# Designing an antibody Fv against a CinA family protein from Treponema phagedenis

Target sequence: MMTNAEKVFKALKRQNKMLITAESLTGGLIAEKITEISGASDVLWGAFVVYNPEAKQKLLGISSSFLKTYGIVSEETAKKMAENALKKIGDCNKKLAYAIGITGIAGPTGGTPDTPVGTVCIGIAEKAGDTIIVKTKIEVFSGSRNEIREKAAETALSLLSKYLTEKK

Starting design, numbered sequentially along each chain: VH: EVQLQQPGPVLVKPGASVRMSCKASGYAYPTPASNWVKQSHGKSLEWIGIISLFIGDAKYNQKFKGKATLTVDTSSSTAYMELNSLTSEDSAVYYCTRSPITPFGSFTLDYWGQGTSVTVSS VL: DVVLTQTPLSLPVNIGDQASISCKSTKSLLYGNGKSYLDWYLQKPGQSPQLLIYLASNRESGVPDRFSGSGSGTDFTLKISRVEAEDLGVYYCFQRVYDRTFGSGTKLEIK

Structure prediction before any mutation:
């Protein structure tokens, strides 16, 4: 049975398209899972690890006012992370068409009633001509810090796999 | 300054639906979320639900699922609430109110519209 | 299913009096981060509610310092050190741990 990363790899390779990730709580796990596959350079353009709020500003151009308004962990911020990862690269690679943005609270602390520990927000972005289409998802995972990070990365890959196959 | 503009009083018949608007203006930043609150005459306040003005996702008080539908027009910063299958128990003032952080953050209700009075009468 | 019970339901006062309003929650509003997610609103006659206090004890911008909030967990108090005419109306507590719930209300009115 294929892993979610393998499903994403094969779908991207079939389309001759590439992925960029913008990762916070997962620390690069999404990109790492793709790079375990031989030939990953055909489908993975690169990744931003934007762990600190300042990194989101400096590397992805997400303003402090945006983060103050929408929070560091929100579907809105996951959407902006995915959008801005694609915008940052622009048209220099015609194959780059998809991004994942992911932010959340791995714990064991840092939660609030509306964003408890285990809250993870995922954005799946696609370049569509001169616009970017984004779908978002929010999940609340249980488990230890690293279990939450792992579930987050796997869920992001699963969502992207479904997105890629439902288009074709 | 932030202003939440709601329509004036409406009179509707039992069994009908009503749709009311809440338009945000005068704020430098996008209004992130709009809440809706019911106040029946002589009674306390009831939270109905919240909708994100950025992504359009809504969360409802279980009591109002099936009764209220929240939608948004992100281009005009306008939130809407529709109440269906109206009865006399739906007669109330309905407020929209802002949350400065989205539904999945820590929220107060920091700005309120003037309310829309709905009267359900034969 | 959180219920917020306010006492008293009606609080007659003279201008200049000290006033105290209680809010009790059927479940703890103290979250793992050490904060109690309980706010206070005032609805003056003929007006929309307005935020006074958030997270049990923090005054909203522009709220006079004669208003103070205290308490944690299940028991909360709003105090007005010297009541002024503009303070009259209905006070509501509001919790935001288990969805959103308003308290029963306390009407502050002239004796």
């Amino acid at each position: 049975m294929m892993t979610n990363a393998e499903k994403v790899f094969k779908a991207l390779k079939r389309q001759n398209k590439m992925l960029i990730t913008a990762e916070s709580l997962t620390g690069g796990l999404i990109a790492e899972k793709i790079t375990e596959i031989s030939g990953a350079s055909d489908v993975l353009w690169g990744a931003f690890v934007v762990y600190n709020p300042e990194a989101k500003q400096k590397l992805l151009g997400i303003s402090s006012s945006f983060l103050k308004t929408y929070g560091i962990v929100s579907e809105e911020t996951a959407k902006k992370m995915a959008e801005n990862a694609l915008k940052k690269i622009g048209d220099c690679n015609k194959k780059l068409a998809y991004a994942i943005g992911i932010t959340g609270i791995a714990g064991p602390t840092g939660g609030t009633p509306d964003t408890p520990v285990g809250t993870v927000c995922i954005g799946i972005a696609e370049k569509a001509g001169d616009t970017i289409i984004v779908k978002t998802k929010i999940e609340v995972f249980s488990g230890s810090r690293n279990e939450i990070r792992e579930k987050a990365a796997e869920t992001a890959l699963s969502l992207l796999s479904k997105y890629l196959t439902e288009k074709k | 300054e932030v202003q939440l503009q709601q329509p004036g009083p409406v009179l509707v018949k039992p069994g009908a639906s009503v749709r009311m608007s809440c338009k945000a203006s005068g704020y430098a930043y996008p209004t992130p979320a709009s809440n809706w609150v019911k106040q029946s005459h002589g009674k306390s306040l009831e939270w109905i639900g919240i909708i994100s003005l950025f992504i359009g996702d809504a969360k409802y008080n279980q009591k109002f699922k099936g009764k209220a539908t929240l939608t948004v027009d992100t281009s005009s910063s306008t939130a809407y609430m529709e109440l269906n299958s109206l009865t006399s128990e739906d007669s109330a003032v309905y407020y929209c109110t802002r949350s400065p952080i989205t539904p999945f953050g820590s929220f107060t209700l920091d700005y309120w519209g003037q309310g829309t009075s709905v009267t359900v009468s034969s | 299913d959180v219920v917020l019970t306010q006492t008293p339901l009606s609080l007659p006062v003279n201008i200049g009096d000290q006033a105290s309003i209680s809010c009790k929650s059927t479940k703890s509003l103290l979250y793992g981060n050490g904060k109690s997610y309980l706010d206070w609103y005032l609805q003056k006659p003929g007006q929309s509610p307005q935020l006074l206090i958030y997270l049990a004890s923090n005054r909203e911008s522009g709220v006079p310092d004669r208003f103070s909030g205290s308490g944690s967990g299940t028991d909360f108090t709003l105090k007005i050190s010297r009541v002024e005419a503009e303070d009259l109306g209905v006070y509501y507590c509001f919790q935001r741990v288990y969805d959103r719930t308003f308290g029963s209300g306390t009407k502050l009115e002239i004796k």

Every structure and outcome here is a computer prediction, not a laboratory measurement.

## Design 1: heavy Trp29 and Glu105

The heavy chain takes tryptophan in place of Tyr29, which rests against target Ser65 from CDR-H1, and glutamate in place of Gly105, which makes no lasting contact from CDR-H3. Predicted affinity is about level with the starting design, which remains the running best.

Trp29 lies against target Thr69 instead, while Glu105 finds no partner. One aromatic contact seems simply to replace another.

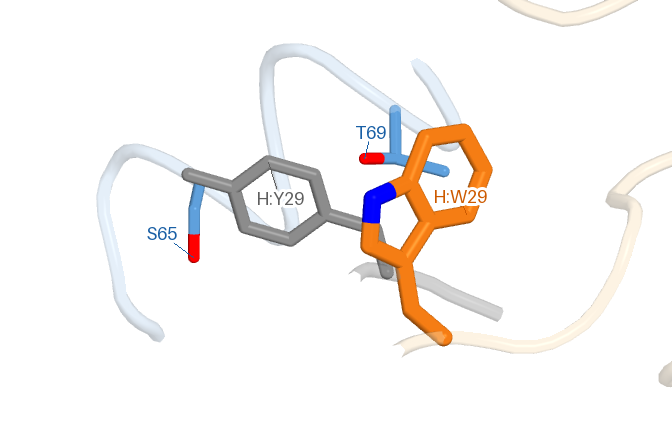
Tryptophan in place of heavy Tyr29 near target Ser65 and Thr69, with the old side chain gray, the new one orange and target residues blue. Throughout, dashed lines are the polar contacts of just the one model drawn; the text follows the consensus of the predictions, so the two can differ.

## Design 2: heavy Asn52 and Arg57

In CDR-H2, we put asparagine in place of heavy Ser52, which hydrogen-bonds to target Glu76, and arginine in place of heavy Asp57, which sits near the like charge of target Glu75. The pair is expected to strengthen binding, and both mutations enter the running best.

Asn52 keeps the hydrogen bond. Arg57 forms a salt bridge with Glu75 and packs against target Ile138. Turning repulsion into attraction is the likely benefit, although neither mutation is tested alone.

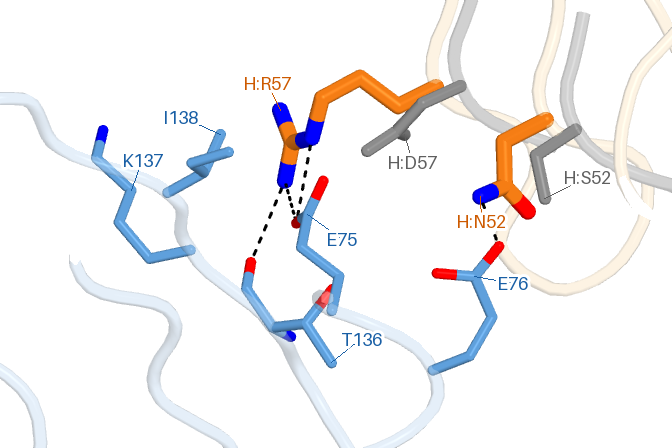
Heavy Asn52 and Arg57 with target Glu75, Glu76 and Ile138.

## Design 3: heavy Tyr105 and light Leu37

Here we have tyrosine in place of heavy Gly105, which grazes target Thr112, Asp114 and Thr115, and leucine in place of light Tyr37, which packs against target Pro113 from CDR-L1. Against the running best, this design likely loses heavily on binding.

No reliable pose emerges, and this design alone cannot tell us which mutation is responsible.

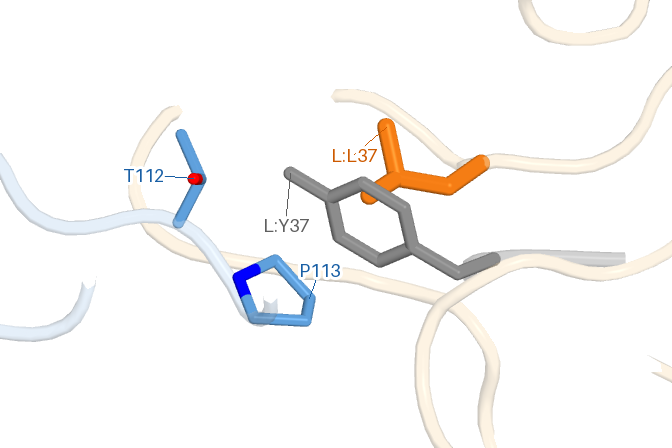
Leucine in place of light Tyr37, with target Thr112 and Pro113.

## Design 4: light Leu37

Now leucine in place of light Tyr37, the partner of target Pro113, is the only mutation. It would seem to leave predicted affinity far lower.

The pose is again uncertain, so this mutation suffices to explain the previous loss. Aromatic rings stack well on proline, and branched leucine presumably cannot supply that flat face.

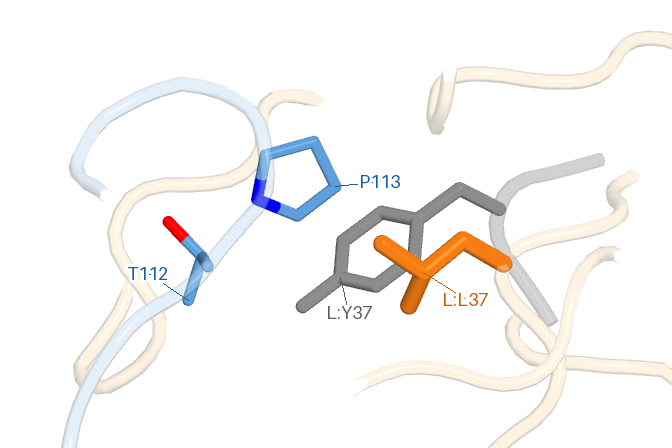
Light Leu37 with target Thr112 and Pro113.

## Design 5: heavy Thr54

We put threonine in place of heavy Phe54, which lies against the target's helical residues Tyr70 and Glu76. The variant is predicted to bind much more strongly and becomes the running best.

Thr54 packs only against Glu76. In CDR-H3, heavy Ser106 gains a hydrogen bond to target Asp114, while heavy Phe107 stops packing there. A small polar side chain may suit the neighboring carboxylate better than a bulky ring, though the contacts do not fully explain so large a gain.

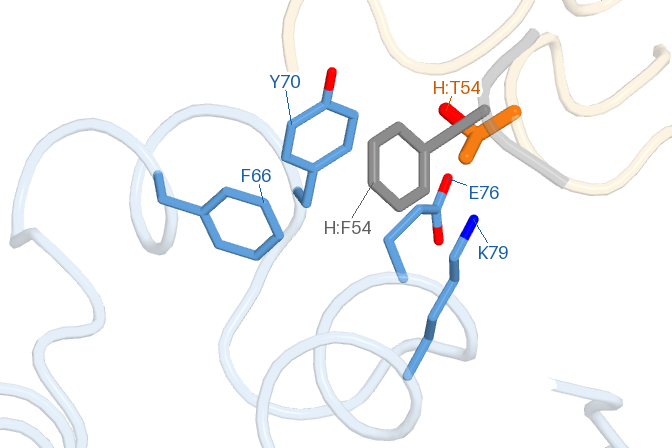
Threonine in place of heavy Phe54, with target Phe66, Tyr70, Glu76 and Lys79.

## Design 6: heavy Arg54 and Trp55

This design has arginine in place of heavy Thr54, which touches target Glu76, and tryptophan in place of heavy Ile55, which touches both Glu75 and Glu76. Computed affinity drops sharply.

Arg54 makes a salt bridge with Glu76, and Trp55 keeps both glutamate contacts. However, heavy Asn52 loses its hydrogen bond, and heavy Pro32 and Ile101 leave target Tyr70. Two large side chains may push their neighbors out of position.

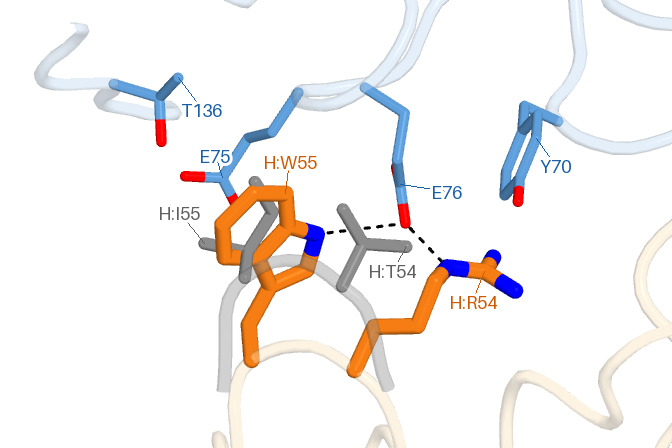
Heavy Arg54 and Trp55 with target Tyr70, Glu75, Glu76 and Thr136.

## Design 7: heavy Tyr104

Next comes tyrosine in place of heavy Phe104, a CDR-H3 residue that only brushes target Thr112. Our expectation is that binding stays about the same, so Phe104 is kept.

Tyr104 is equally peripheral, and its added hydroxyl apparently finds nothing useful to do.

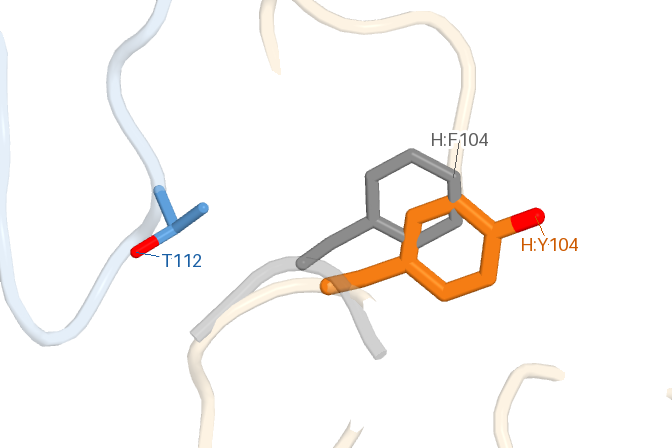
Tyrosine in place of heavy Phe104, beside target Thr112.

## Design 8: heavy Glu105 and light Ala60

We combine glutamate in place of heavy Gly105, at the fringe of the target's Asp114 loop, with alanine in place of light Glu60, a CDR-L2 residue without lasting contact. The design likely ties with the running best on binding, and neither mutation is kept.

Neither new residue engages the target. Heavy Ser106 and the heavy Phe107 backbone lose hydrogen bonds to Asp114, while Phe107 packs there again. The tie suggests that these bonds are not decisive.

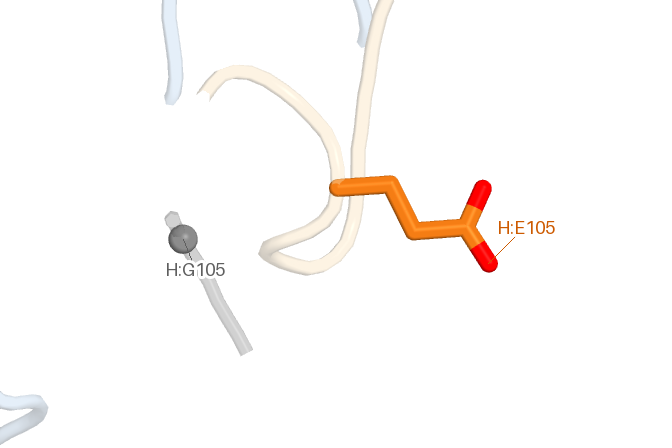
Glutamate in place of heavy Gly105, with the old binder laid onto the new pose and no target residue close enough to draw.

## Design 9: heavy Arg52 and light Asp31

We put arginine in place of heavy Asn52, which hydrogen-bonds to target Glu76, and aspartate in place of light Tyr31. That CDR-L1 tyrosine lies along target Gly111, Thr112 and Pro113 and hydrogen-bonds to the Thr112 backbone. Modelled affinity comes out far lower.

The complex has no dependable pose. Aspartate plausibly lacks the ring and reach this loop needs, but Arg52 could also be responsible.

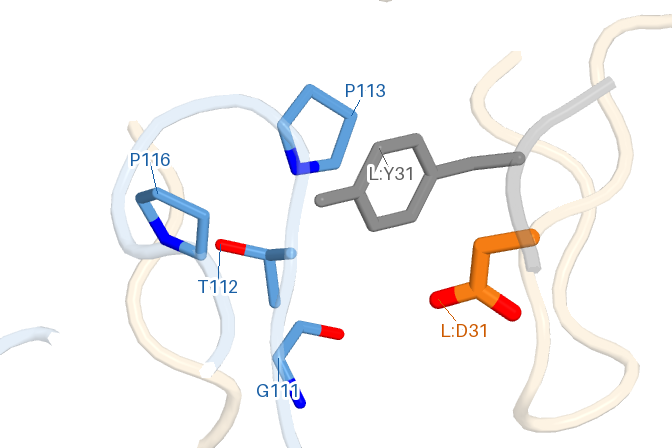
Aspartate in place of light Tyr31, with target Gly111, Thr112, Pro113 and Pro116.

## Design 10: heavy Gln30 and Leu105

The heavy chain takes glutamine in place of Pro30, which skims target Thr69 and Tyr70, and leucine in place of Gly105, at the edge of the target's Asp114 loop. This variant is predicted to bind less strongly.

Gln30 only brushes Thr69, Leu105 makes no lasting contact, and the heavy Phe107 backbone bond to Asp114 disappears. Design 8 loses that bond without evident cost, so the contacts leave this decline unexplained.

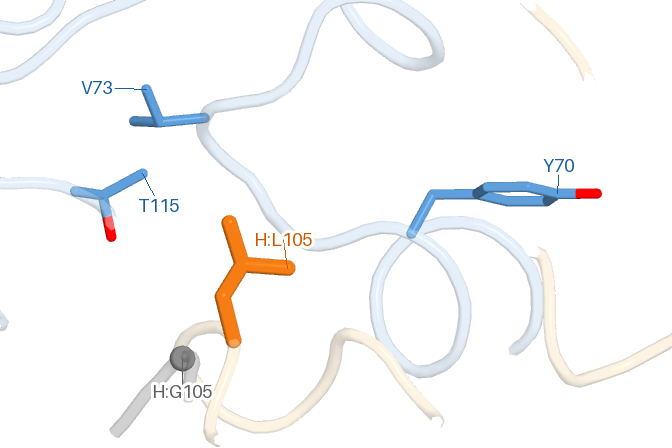
Leucine in place of heavy Gly105, with target Tyr70, Val73 and Thr115.

## Design 11: light His31 and Arg37

Here we have histidine in place of light Tyr31 and arginine in place of light Tyr37, the two rings that meet target Pro113. Predicted affinity falls steeply.

No trustworthy pose is found. We cannot separate the mutations, but the result fits the idea that this proline loop favors broad, uncharged aromatic faces.

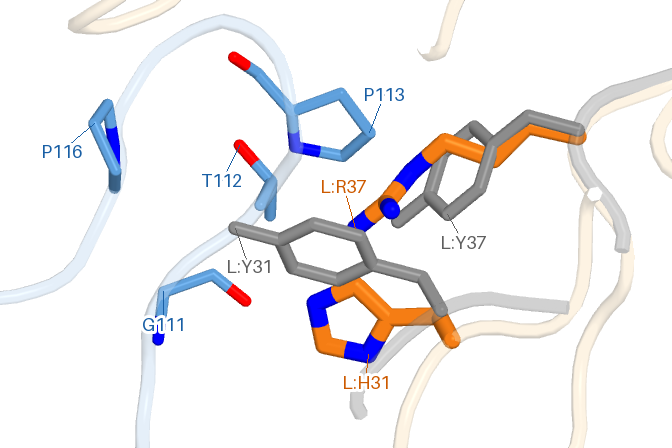
Light His31 and Arg37 laid onto the earlier design's pose, with target Gly111, Thr112, Pro113 and Pro116.

## Design 12: light Glu33

We put glutamate in place of light Asn33, which lightly touches target Gly111 and Thr112 from CDR-L1. The mutation is expected to weaken binding.

Glu33 packs against target Thr109 but gains no salt bridge. Bringing an unpaired charge against the loop may cost more than the packing returns.

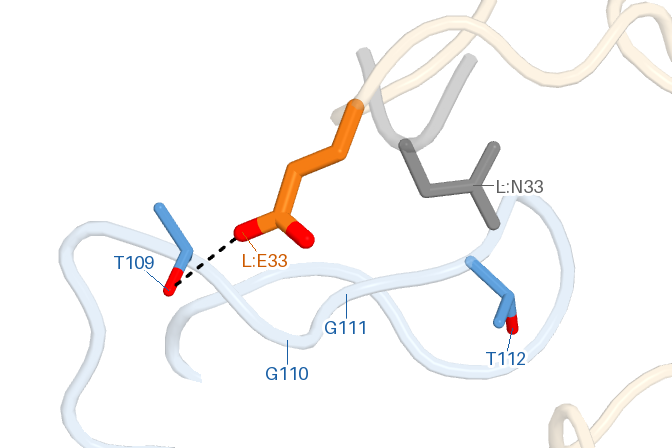
Glutamate in place of light Asn33, beside target Thr109 through Thr112.

## Design 13: heavy Phe55

Now we try phenylalanine in place of heavy Ile55, which rests on target Glu75 and Glu76. Against the running best, it likely loses on binding.

Phe55 keeps those contacts and also reaches target Lys79 and Thr136, but heavy Arg57 leaves target Ile138, and the hydrogen bonds from CDR-H3 to target Asp114 vanish. The larger side chain may disturb the fit despite touching more.

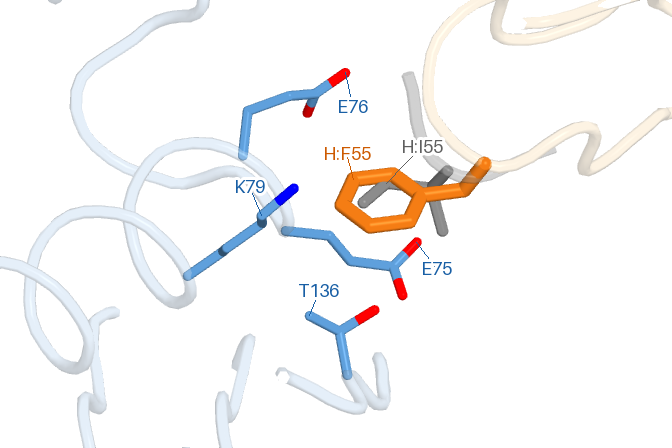
Phenylalanine in place of heavy Ile55, with target Glu75, Glu76, Lys79 and Thr136.

## Design 14: heavy Arg55

This design has arginine in place of heavy Ile55, again changing the residue over target Glu75 and Glu76. It appears to leave computed affinity much lower.

Arg55 touches Glu75 and hydrogen-bonds to target Thr136, but it loses the Glu76 packing and forms no salt bridge. With the tryptophan and phenylalanine results, this suggests that the position favors a compact side chain.

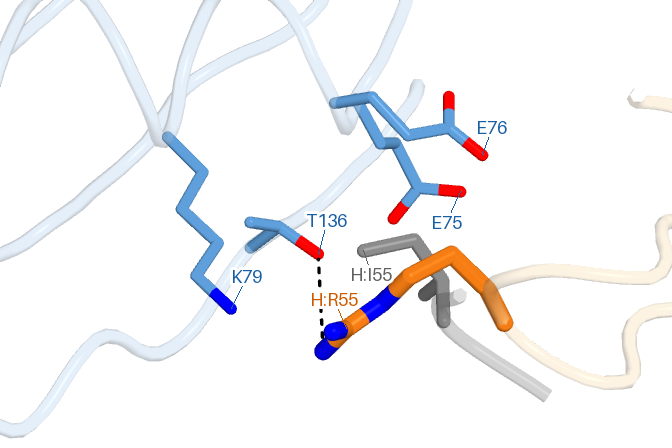
Arginine in place of heavy Ile55, with target Glu75, Glu76, Lys79 and Thr136.

## Design 15: heavy Leu101 and light Asn36

We put leucine in place of heavy Ile101, which packs against target Thr69 and Tyr70 from CDR-H3, and asparagine in place of light Ser36, which has no lasting contact. The variant is predicted to bind more strongly, and both mutations are kept.

Leu101 only grazes target Lys68 through Gly71, and Asn36 stays off the target. The contacts do not explain the gain, and neither mutation can be credited alone.

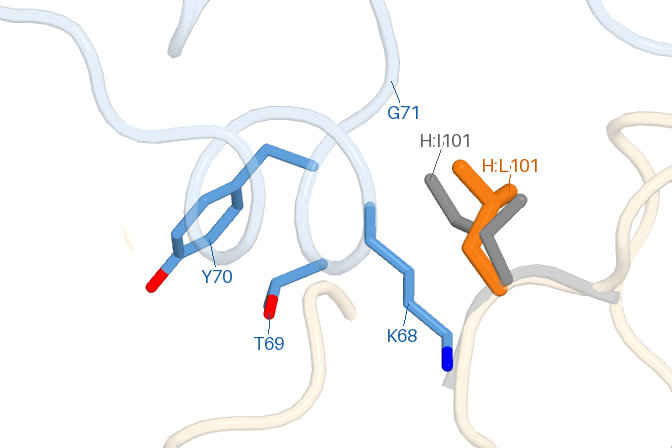
Leucine in place of heavy Ile101, with target Lys68, Thr69, Tyr70 and Gly71.

## The overall best design

Design 15 carries heavy Asn52, Thr54, Arg57 and Leu101 and light Asn36. Its interface is confidently modelled, and it is predicted to bind far better than the starting design.

Final sequence: VH: EVQLQQPGPVLVKPGASVRMSCKASGYAYPTPASNWVKQSHGKSLEWIGIINLTIGRAKYNQKFKGKATLTVDTSSSTAYMELNSLTSEDSAVYYCTRSPLTPFGSFTLDYWGQGTSVTVSS VL: DVVLTQTPLSLPVNIGDQASISCKSTKSLLYGNGKNYLDWYLQKPGQSPQLLIYLASNRESGVPDRFSGSGSGTDFTLKISRVEAEDLGVYYCFQRVYDRTFGSGTKLEIK

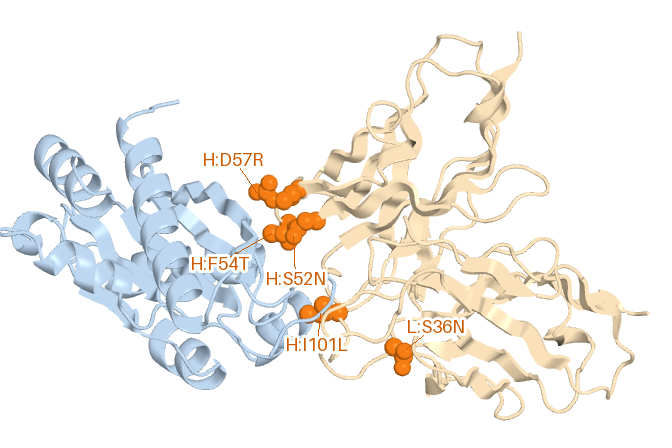
The final complex, with the target pale blue, the binder pale orange and side chains that differ from the start as orange spheres.

## What this target wants

At the target's Thr112 to Asp114 loop, the predictions favor tyrosines at light 31 and 37 against Pro113, with light Arg100 forming a salt bridge to Asp114. The evidence is clearest for Tyr37, the only one of these changed alone.

At the target's Glu75 and Glu76, they favor a hydrogen-bond donor at heavy 52, small threonine at heavy 54 and compact, hydrophobic isoleucine at heavy 55. Heavy Arg57 pairs with Glu75 and reaches the strand at Thr136 and Ile138, while heavy Pro32 rests on target Tyr70.

The predictions argue against replacing either light-chain tyrosine, adding bulk at heavy 54 or 55, or placing glutamate at light 33. Even beside the acidic helix, positive charge appears to help only where the side chain fits.